User: The target is a nucleoplasmin-like domain-containing protein from Naegleria.

Target sequence: MSTQLHLFVKELPASEEDPAKIFIKSLNSTSSEFELVFEDSTGEVDKELVLDLPLPSIARAHKIELKLVLPEVGFEKVFTFNLTDDGVYVLLDGTEGLKYKQQKTSF

Starting nanobody, numbered sequentially along its chain: QVQLVESGGGLVQAGASLRLSCAASGSFSGIYIKAKGWYRQAPGKQRELVAAIDLVRRTTNYADSVKGRFTISRDRAKNMVYLQMNSLKPEDTAVYYCNFEYYYDGVREESWGQGTQVTVSS

The two are predicted to dock like this:
């Protein structure tokens, strides 16, 4: 059983010395640790990542923690949202400061 | 809030070198730093840009009067920014201020230090 997290990343500030990183932790999984799912050293990535996340049959609402680390601009933040069998779409846009959005349909 | 403290100023002879340091402290949680810079203000004059690093665009800008003599740099691990000032002239005499431009909760903000005096005698 799985559902999809659609993660749109746009121009997150990064360099080879200080890459942009995104980690995911599911609070309803057996894992209690953040797992790296995206890393970029260019600052020029504009793409969609589709992550298949487990959906345990017992828990209907899964809390997801997304940790965004942008060392180039000294930024780190954890975003929390619920993931259901409908999935979710998340935008992280670093073009003019951080823009974060989540919604039920694509961007 | 980011708090800035400058150091490294002093009285020197023309042609000497100084290195200014800017230490940043406070809570950086949710802080998105856009730019770091050095400004100066001489008596009776407006505050002017000396050097700045745009962290998003990864560019560096210098005032024409200091190009080739001054170098801005940073230490990413220590949240420090530096101004290496070589071949100092009496015209470089001013109070030097460190500035961070950043976003906090989507709002653009700035922090300034209290300044450090640089005096260049002939």
């Amino acid at each position: 059983m799985s559902t999809q997290l659609h993660l749109f990343v746009k121009e997150l500030p990064a360099s080879e010395e200080d890459p942009a990183k995104i980690f995911i932790k599911s609070l309803n999984s057996t894992s209690s640790e953040f797992e790296l799912v995206f890393e970029d050293s260019t600052g020029e990535v504009d793409k969609e990542l589709v992550l298949d996340l487990p959906l345990p049959s017992i828990a209907r609402a899964h809390k997801i923690e997304l940790k965004l680390v942008l060392p180039e601009v000294g930024f780190e933040k954890v975003f929390t949202f619920n993931l259901t069998d409908d999935g979710v779409y998340v935008l992280l846009d670093g073009t003019e400061g951080l823009k974060y959005k989540q919604q039920k349909t694509s961007f | 809030q980011v708090q800035l403290v400058e150091s490294g100023g002093g009285l020197v002879q023309a042609g000497a070198s100084l290195r200014l340091s800017c230490a940043a402290s406070g809570s950086f949680s949710g802080i998105y730093i856009k730019a770091k810079g050095w400004y100066r203000q001489a008596p009776g004059k407006q505050r002017e840009l000396v050097a700045a690093i745009d962290l998003v665009r990864r560019t560096t800008n210098y005032a024409d009067s200091v190009k080739g003599r001054f170098t801005i740099s940073r230490d990413r691990a220590k949240n420090m920014v530096y101004l290496q000032m070589n071949s100092l002239k009496p015209e470089d005499t001013a109070v030097y201020y460190c500035n961070f431009e950043y976003y906090y909760d989507g709002v653009r903000e700035e922090s300034w230090g209290q300044g450090t005096q640089v005096t260049v005698s002939s």

Every binding outcome here is a computed judgement of a predicted structure, and neither is measured.

Compared with the starting design, our first template, does G30S with R58E improve binding?

Reply: No, predicted binding declines. The edits add a small polar side chain to the binder's CDR1 and reverse a charge in CDR2. Neither design has a reliable placement on the target, so contacts cannot explain the decline.

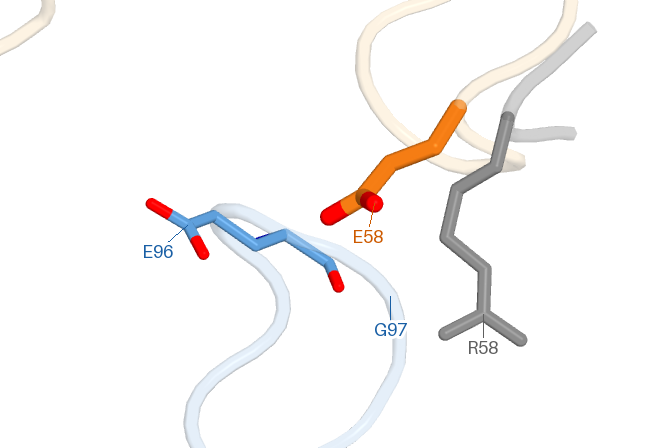
R58E near target Glu96 and Gly97, with the old binder laid onto the new pose, the old side chain gray, the new one orange and target residues blue. Throughout, dashed lines are the polar contacts of just the one model drawn; the text follows the consensus of the predictions, so the two can differ.

User: Is L55I with Y103L bad news for binding?

Reply: Yes, modelled binding suffers. The pair moves a side-chain branch in CDR2 and removes an aromatic ring from CDR3. The binding mode remains uncertain, and the effects cannot be separated.

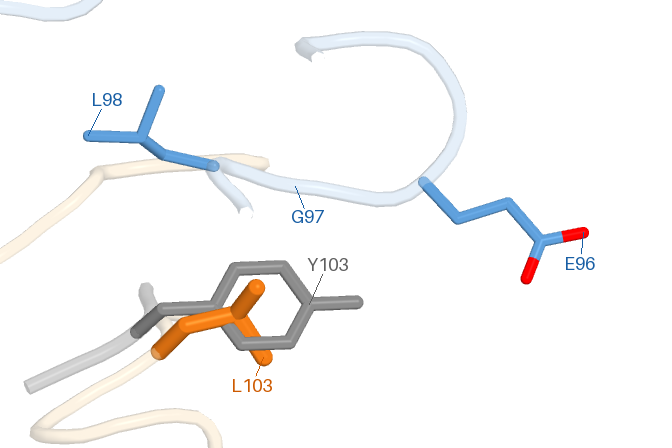
Y103L with target Glu96, Gly97 and Leu98.

User: Is Y32A an upgrade over the template?

Reply: No, it's a predicted downgrade. Alanine leaves this CDR1 position with much less surface to bury, which may matter, but neither version docks convincingly enough to show a lost contact.

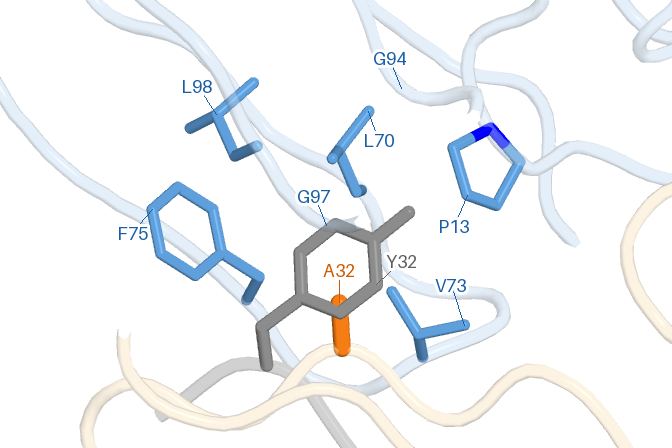
Y32A with target residues including Pro13, Leu70, Val73 and Phe75.

User: Does Y32W with Y103L improve binding?

Reply: No, computed binding declines. One binder tyrosine becomes a larger aromatic and the other an aliphatic residue, and both hydroxyls disappear. There is still no trustworthy interface from which to read a cause.

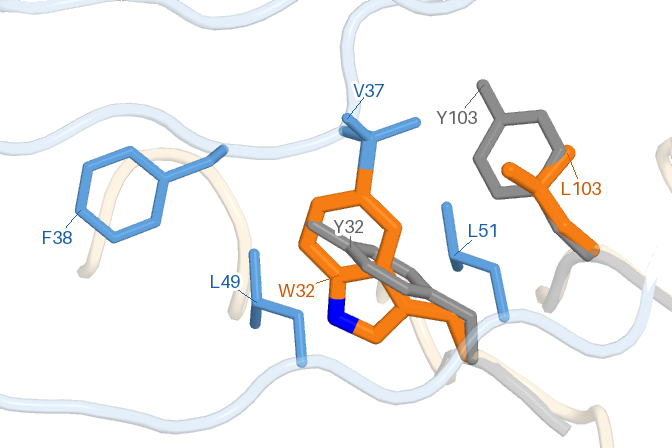
Y32W and Y103L, the old binder laid onto the new pose, with target Val37, Phe38, Leu49 and Leu51.

User: Does Y103R hurt binding?

Reply: Yes, it is predicted to suffer. A flexible, positively charged side chain replaces the CDR3 ring. With both placements uncertain, the reason is unclear.

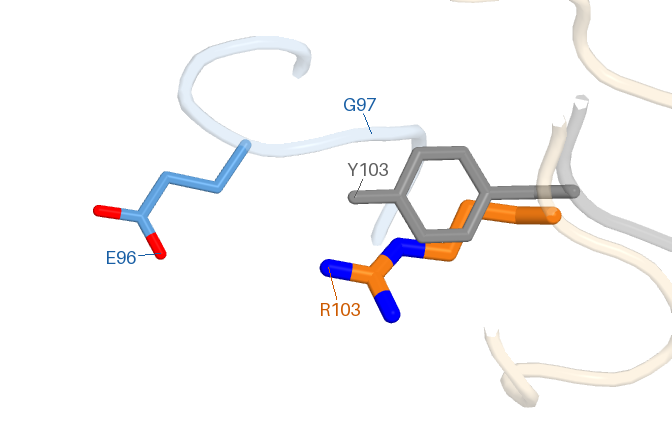
Y103R with target Glu96 and Gly97.

User: Is E109Y an upgrade?

Reply: Yes, it's a predicted upgrade, and it becomes the template. The binder now settles into a credible position, although Tyr109 in CDR3 makes no consistent contact with the target. The benefit may be indirect, perhaps from steadying the loop or shedding a negative charge against an acidic target.

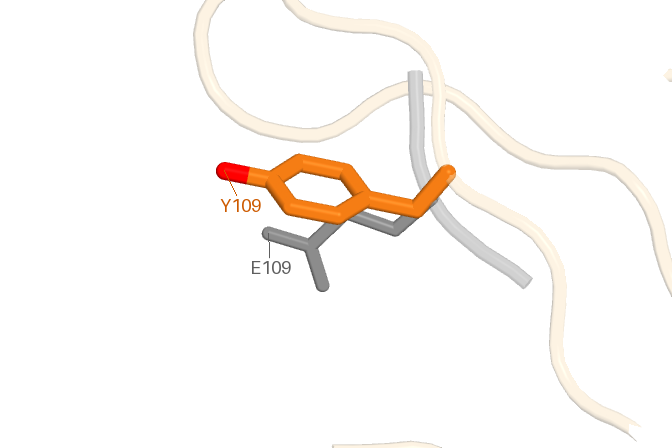
E109Y, with no target residue close enough to be drawn.

User: Against this new template, does I31E with Y32W improve binding?

Reply: No, predicted binding declines sharply. In the template's CDR1, Ile31 only grazes target Val73, Gly74 and Phe75. Binder Tyr32 nestles among target Pro13, Leu70, Val73, Phe75, Gly97 and Leu98, and hydrogen-bonds to the backbone of Gly94.

After the edits, no reliable placement remains. Tryptophan may fit that hydrophobic pocket poorly, or glutamate may be unwelcome beside it, but the pair leaves this open.

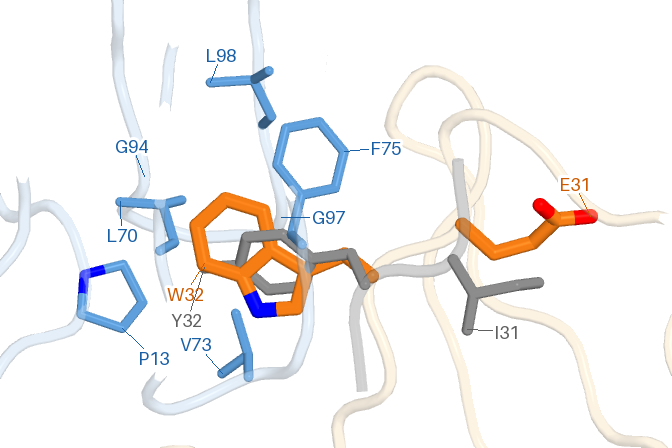
Y32W and I31E with target residues including Val73, Phe75, Gly94 and Leu98.

User: Is Y103F bad news?

Reply: No, it's neutral news in the prediction, and the template keeps Tyr103. Phenylalanine rests against target Glu96 and Gly97 just as tyrosine does, suggesting that the hydroxyl is dispensable. Elsewhere, binder Arg76 loses its salt bridge to target Glu17 with no clear overall cost.

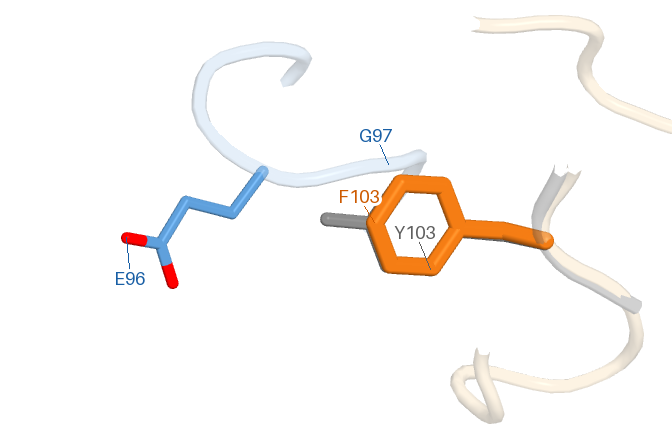
Y103F with target Glu96 and Gly97.

User: Is L55T with Y103I an upgrade?

Reply: No, it's a large predicted downgrade. Binder Leu55 brushes target Glu72 and Val73 in the template, while Tyr103 lies against Glu96 and Gly97. With the edits, the docking becomes unreliable. Losing the flat ring or the leucine's hydrophobic bulk could each contribute.

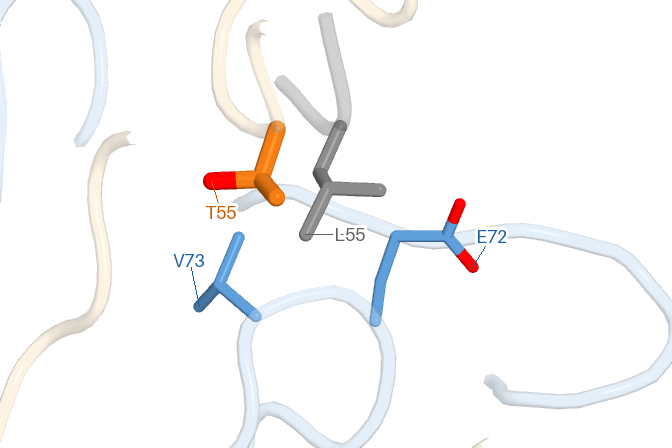
L55T with target Glu72 and Val73.

User: Does I33L with R58W improve binding?

Reply: No, modelled binding falls steeply. The template's Ile33 forms a backbone-to-backbone hydrogen bond with target Val73, and its Arg58 leans on target Glu72. The variant has no dependable binding mode. Removing a positive charge beside a glutamate is a plausible cause, though I33L may share the blame.

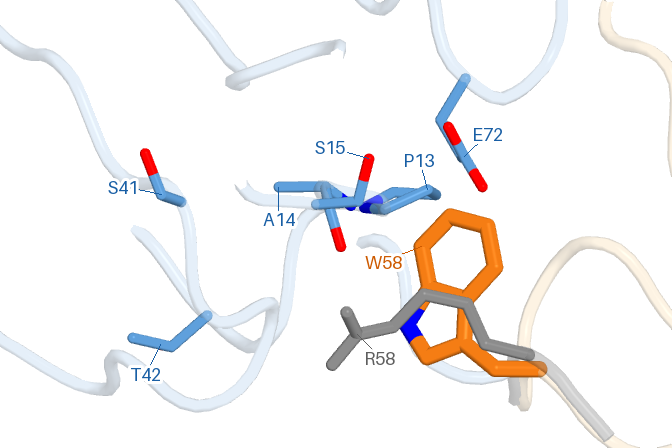
R58W with target residues including Ala14, Thr42 and Glu72.

User: Does L55S hurt?

Reply: Yes, predicted binding suffers. Binder Leu55 has only light contact with target Glu72 and Val73, yet with serine the complex loses its defined arrangement. The leucine may help shape CDR2 in a way that a small polar residue cannot.

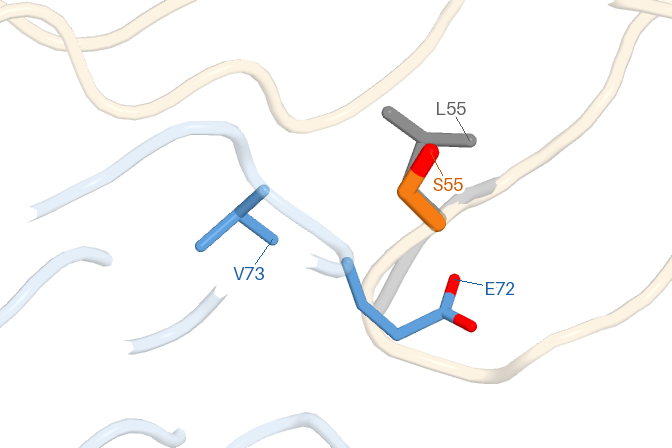
L55S with target Glu72 and Val73.

User: Is G30A an upgrade?

Reply: No, it's a computed downgrade. Binder Gly30 just skims target Phe75, and adding a methyl group leaves the placement uncertain. Glycine allows backbone angles that other residues resist, which CDR1 may need here.

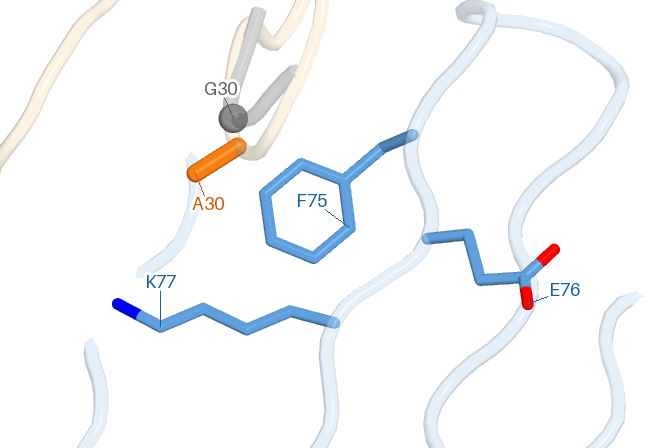
G30A with target Phe75, Glu76 and Lys77.

User: Does L55M improve on the template's binding?

Reply: No, binding is expected to decline. Methionine is hydrophobic too, but leucine's slight contact with target Glu72 and Val73 again gives way to an unresolved interface. Together with serine, this suggests that leucine's branched shape matters, beyond its hydrophobicity.

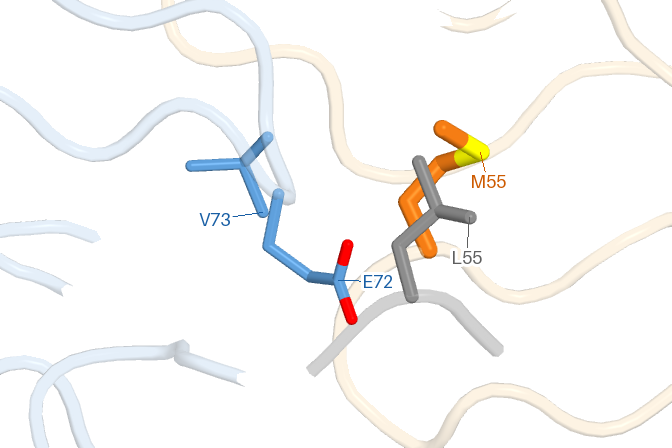
L55M with target Glu72 and Val73.

User: Is I33W with V56A bad news?

Reply: No, good news: predicted binding rises, and both edits enter the template. Binder Trp33 keeps the backbone hydrogen bond to target Val73 and now presses against that residue too. In CDR2, Ala56 contacts target Pro13 as valine does. The added hydrophobic contact is a reasonable explanation, but neither edit is tested alone.

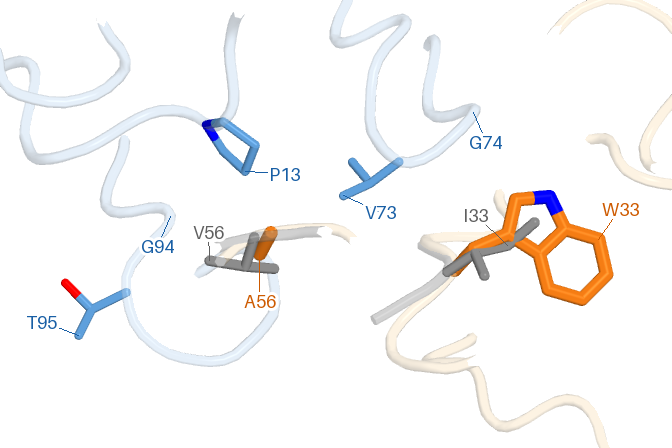
V56A and I33W with target residues including Pro13, Val73 and Gly74.

User: Is G30V an upgrade on that template?

Reply: No, it's a predicted downgrade. Binder Val30 keeps glycine's faint contact with target Phe75 and also grazes target Glu76, whose backbone gains a hydrogen bond to that of binder Ser29. These additions don't explain the decline. As with alanine, the cost may lie in restricting the loop's backbone.

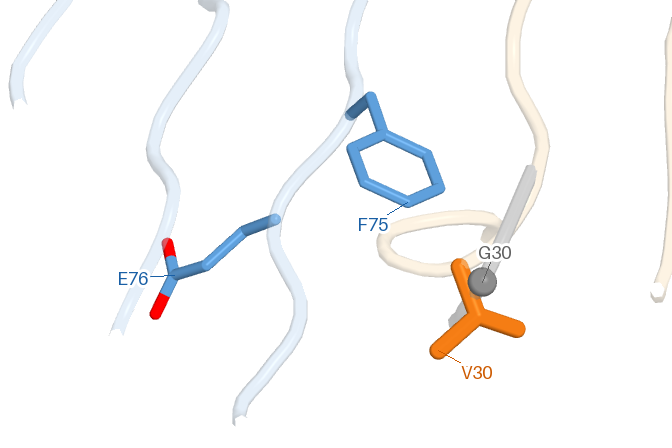
G30V with target Phe75 and Glu76.

User: Does Y103R improve binding in the current template?

Reply: No, computed binding drops heavily. Binder Tyr103 sits against target Glu96 and Gly97, whereas the arginine version finds no convincing position. A positive charge might seem suited to Glu96, but this spot appears to prefer a flat ring, which can lie close over the exposed backbone at a glycine.

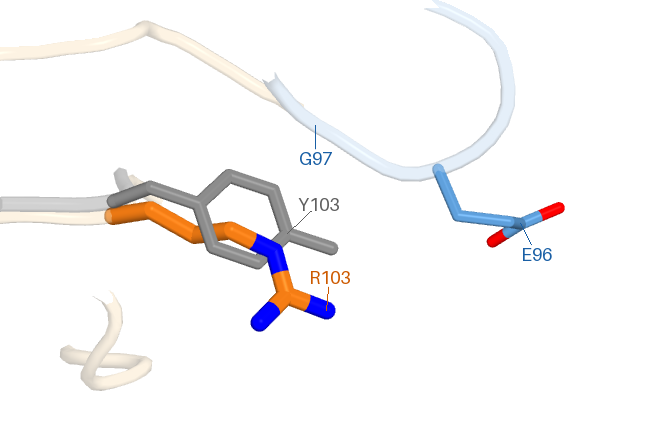
Y103R with target Glu96 and Gly97.

User: Does A56I hurt binding?

Reply: No, modelled binding rises, and Ile56 joins the template. Like alanine, it contacts target Pro13, and binder Tyr32 now also fits closely against target Gly94. The larger hydrophobic side chain probably fills the space beside the proline better and may help seat the tyrosine.

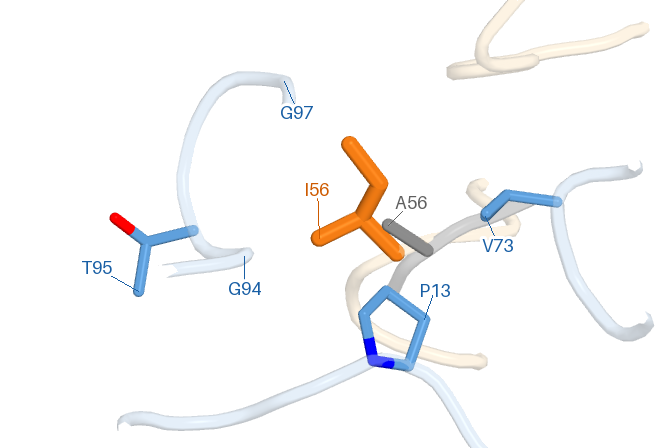
A56I with target residues including Pro13, Val73 and Gly94.

User: Is Y103E an upgrade?

Reply: No, it's a large predicted downgrade. Tyrosine's close fit to target Glu96 and Gly97 dwindles to glancing contact with them and Leu98. Binder Lys34 gains a hydrogen bond to the Glu96 backbone, but binder Tyr32 loses both its hydrogen bond and its close fit to target Gly94, and binder Ile56 loses its hold on target Pro13. Loss of the ring, perhaps compounded by repulsion from Glu96, seems to loosen the wider interface.

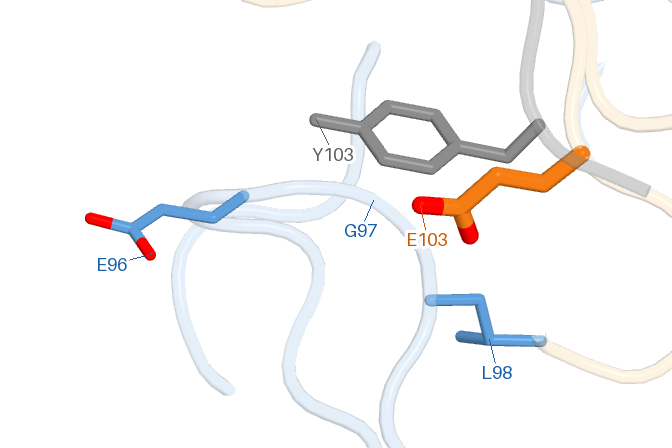
Y103E with target Glu96, Gly97 and Leu98.

User: Does L55K with I56H improve binding?

Reply: No, predicted binding declines sharply. In the template, Leu55 lightly meets target Pro13, Glu72 and Val73, and Ile56 rests on Pro13. With lysine and histidine, no reliable placement survives. Polar groups probably suit the proline and valine poorly, though the edits' separate effects are unknown.

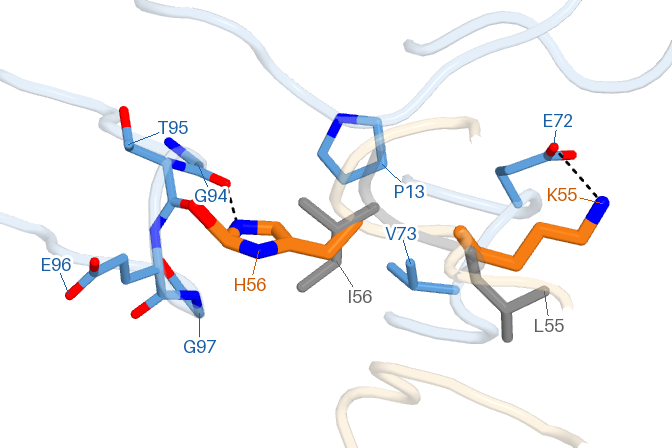
I56H and L55K with target residues including Pro13, Glu72 and Val73.

User: Which design is best overall, and what does this target want from a binder?

Reply: The best carries I33W, V56I (reached through alanine) and E109Y. It is predicted to bind far better than the start, with moderate confidence in the modelled interface.

Its sequence is: QVQLVESGGGLVQAGASLRLSCAASGSFSGIYWKAKGWYRQAPGKQRELVAAIDLIRRTTNYADSVKGRFTISRDRAKNMVYLQMNSLKPEDTAVYYCNFEYYYDGVRYESWGQGTQVTVSS

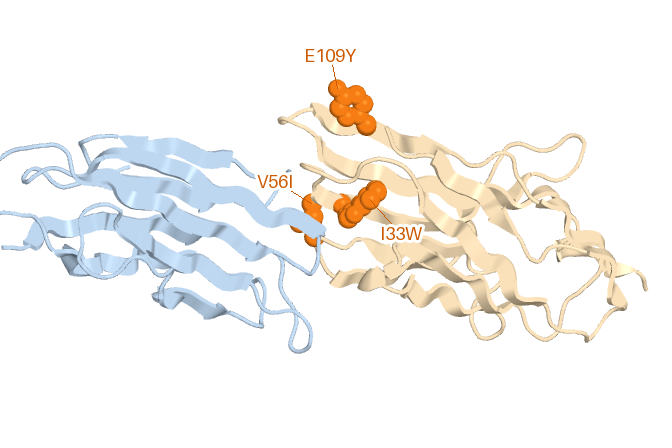
The whole final complex, with the target pale blue, the binder pale orange and side chains that differ from the start as orange spheres.

The predictions favor a hydrophobic center. Binder Tyr32 fills the pocket formed by target Pro13, Leu70, Val73, Phe75, Gly97 and Leu98, and hydrogen-bonds to the Gly94 backbone. Beside it, binder Trp33 holds target Val73 through a backbone hydrogen bond and close packing, though its benefit is seen only alongside V56A. At binder position 56, isoleucine suits target Pro13 better than alanine does. Position 103 favors an aromatic ring over target Glu96 and Gly97, with tyrosine and phenylalanine about equal.

Arginines supply the polar contacts in the model. Binder Arg58 hydrogen-bonds to the backbones of target Ala14 and Thr42. In the framework, Arg74 forms a salt bridge and a hydrogen bond to the backbone of target Glu72, while Arg76 forms salt bridges with target Glu17, Asp18 and Glu72. None is edited alone, so their value is inferred from the structure.

The predictions also favor binder Gly30, Leu55 and Tyr109, despite their slight or absent contacts. They disfavor alanine or valine at 30, alanine at 32, serine or methionine at 55, and a charge of either sign in place of the ring at 103.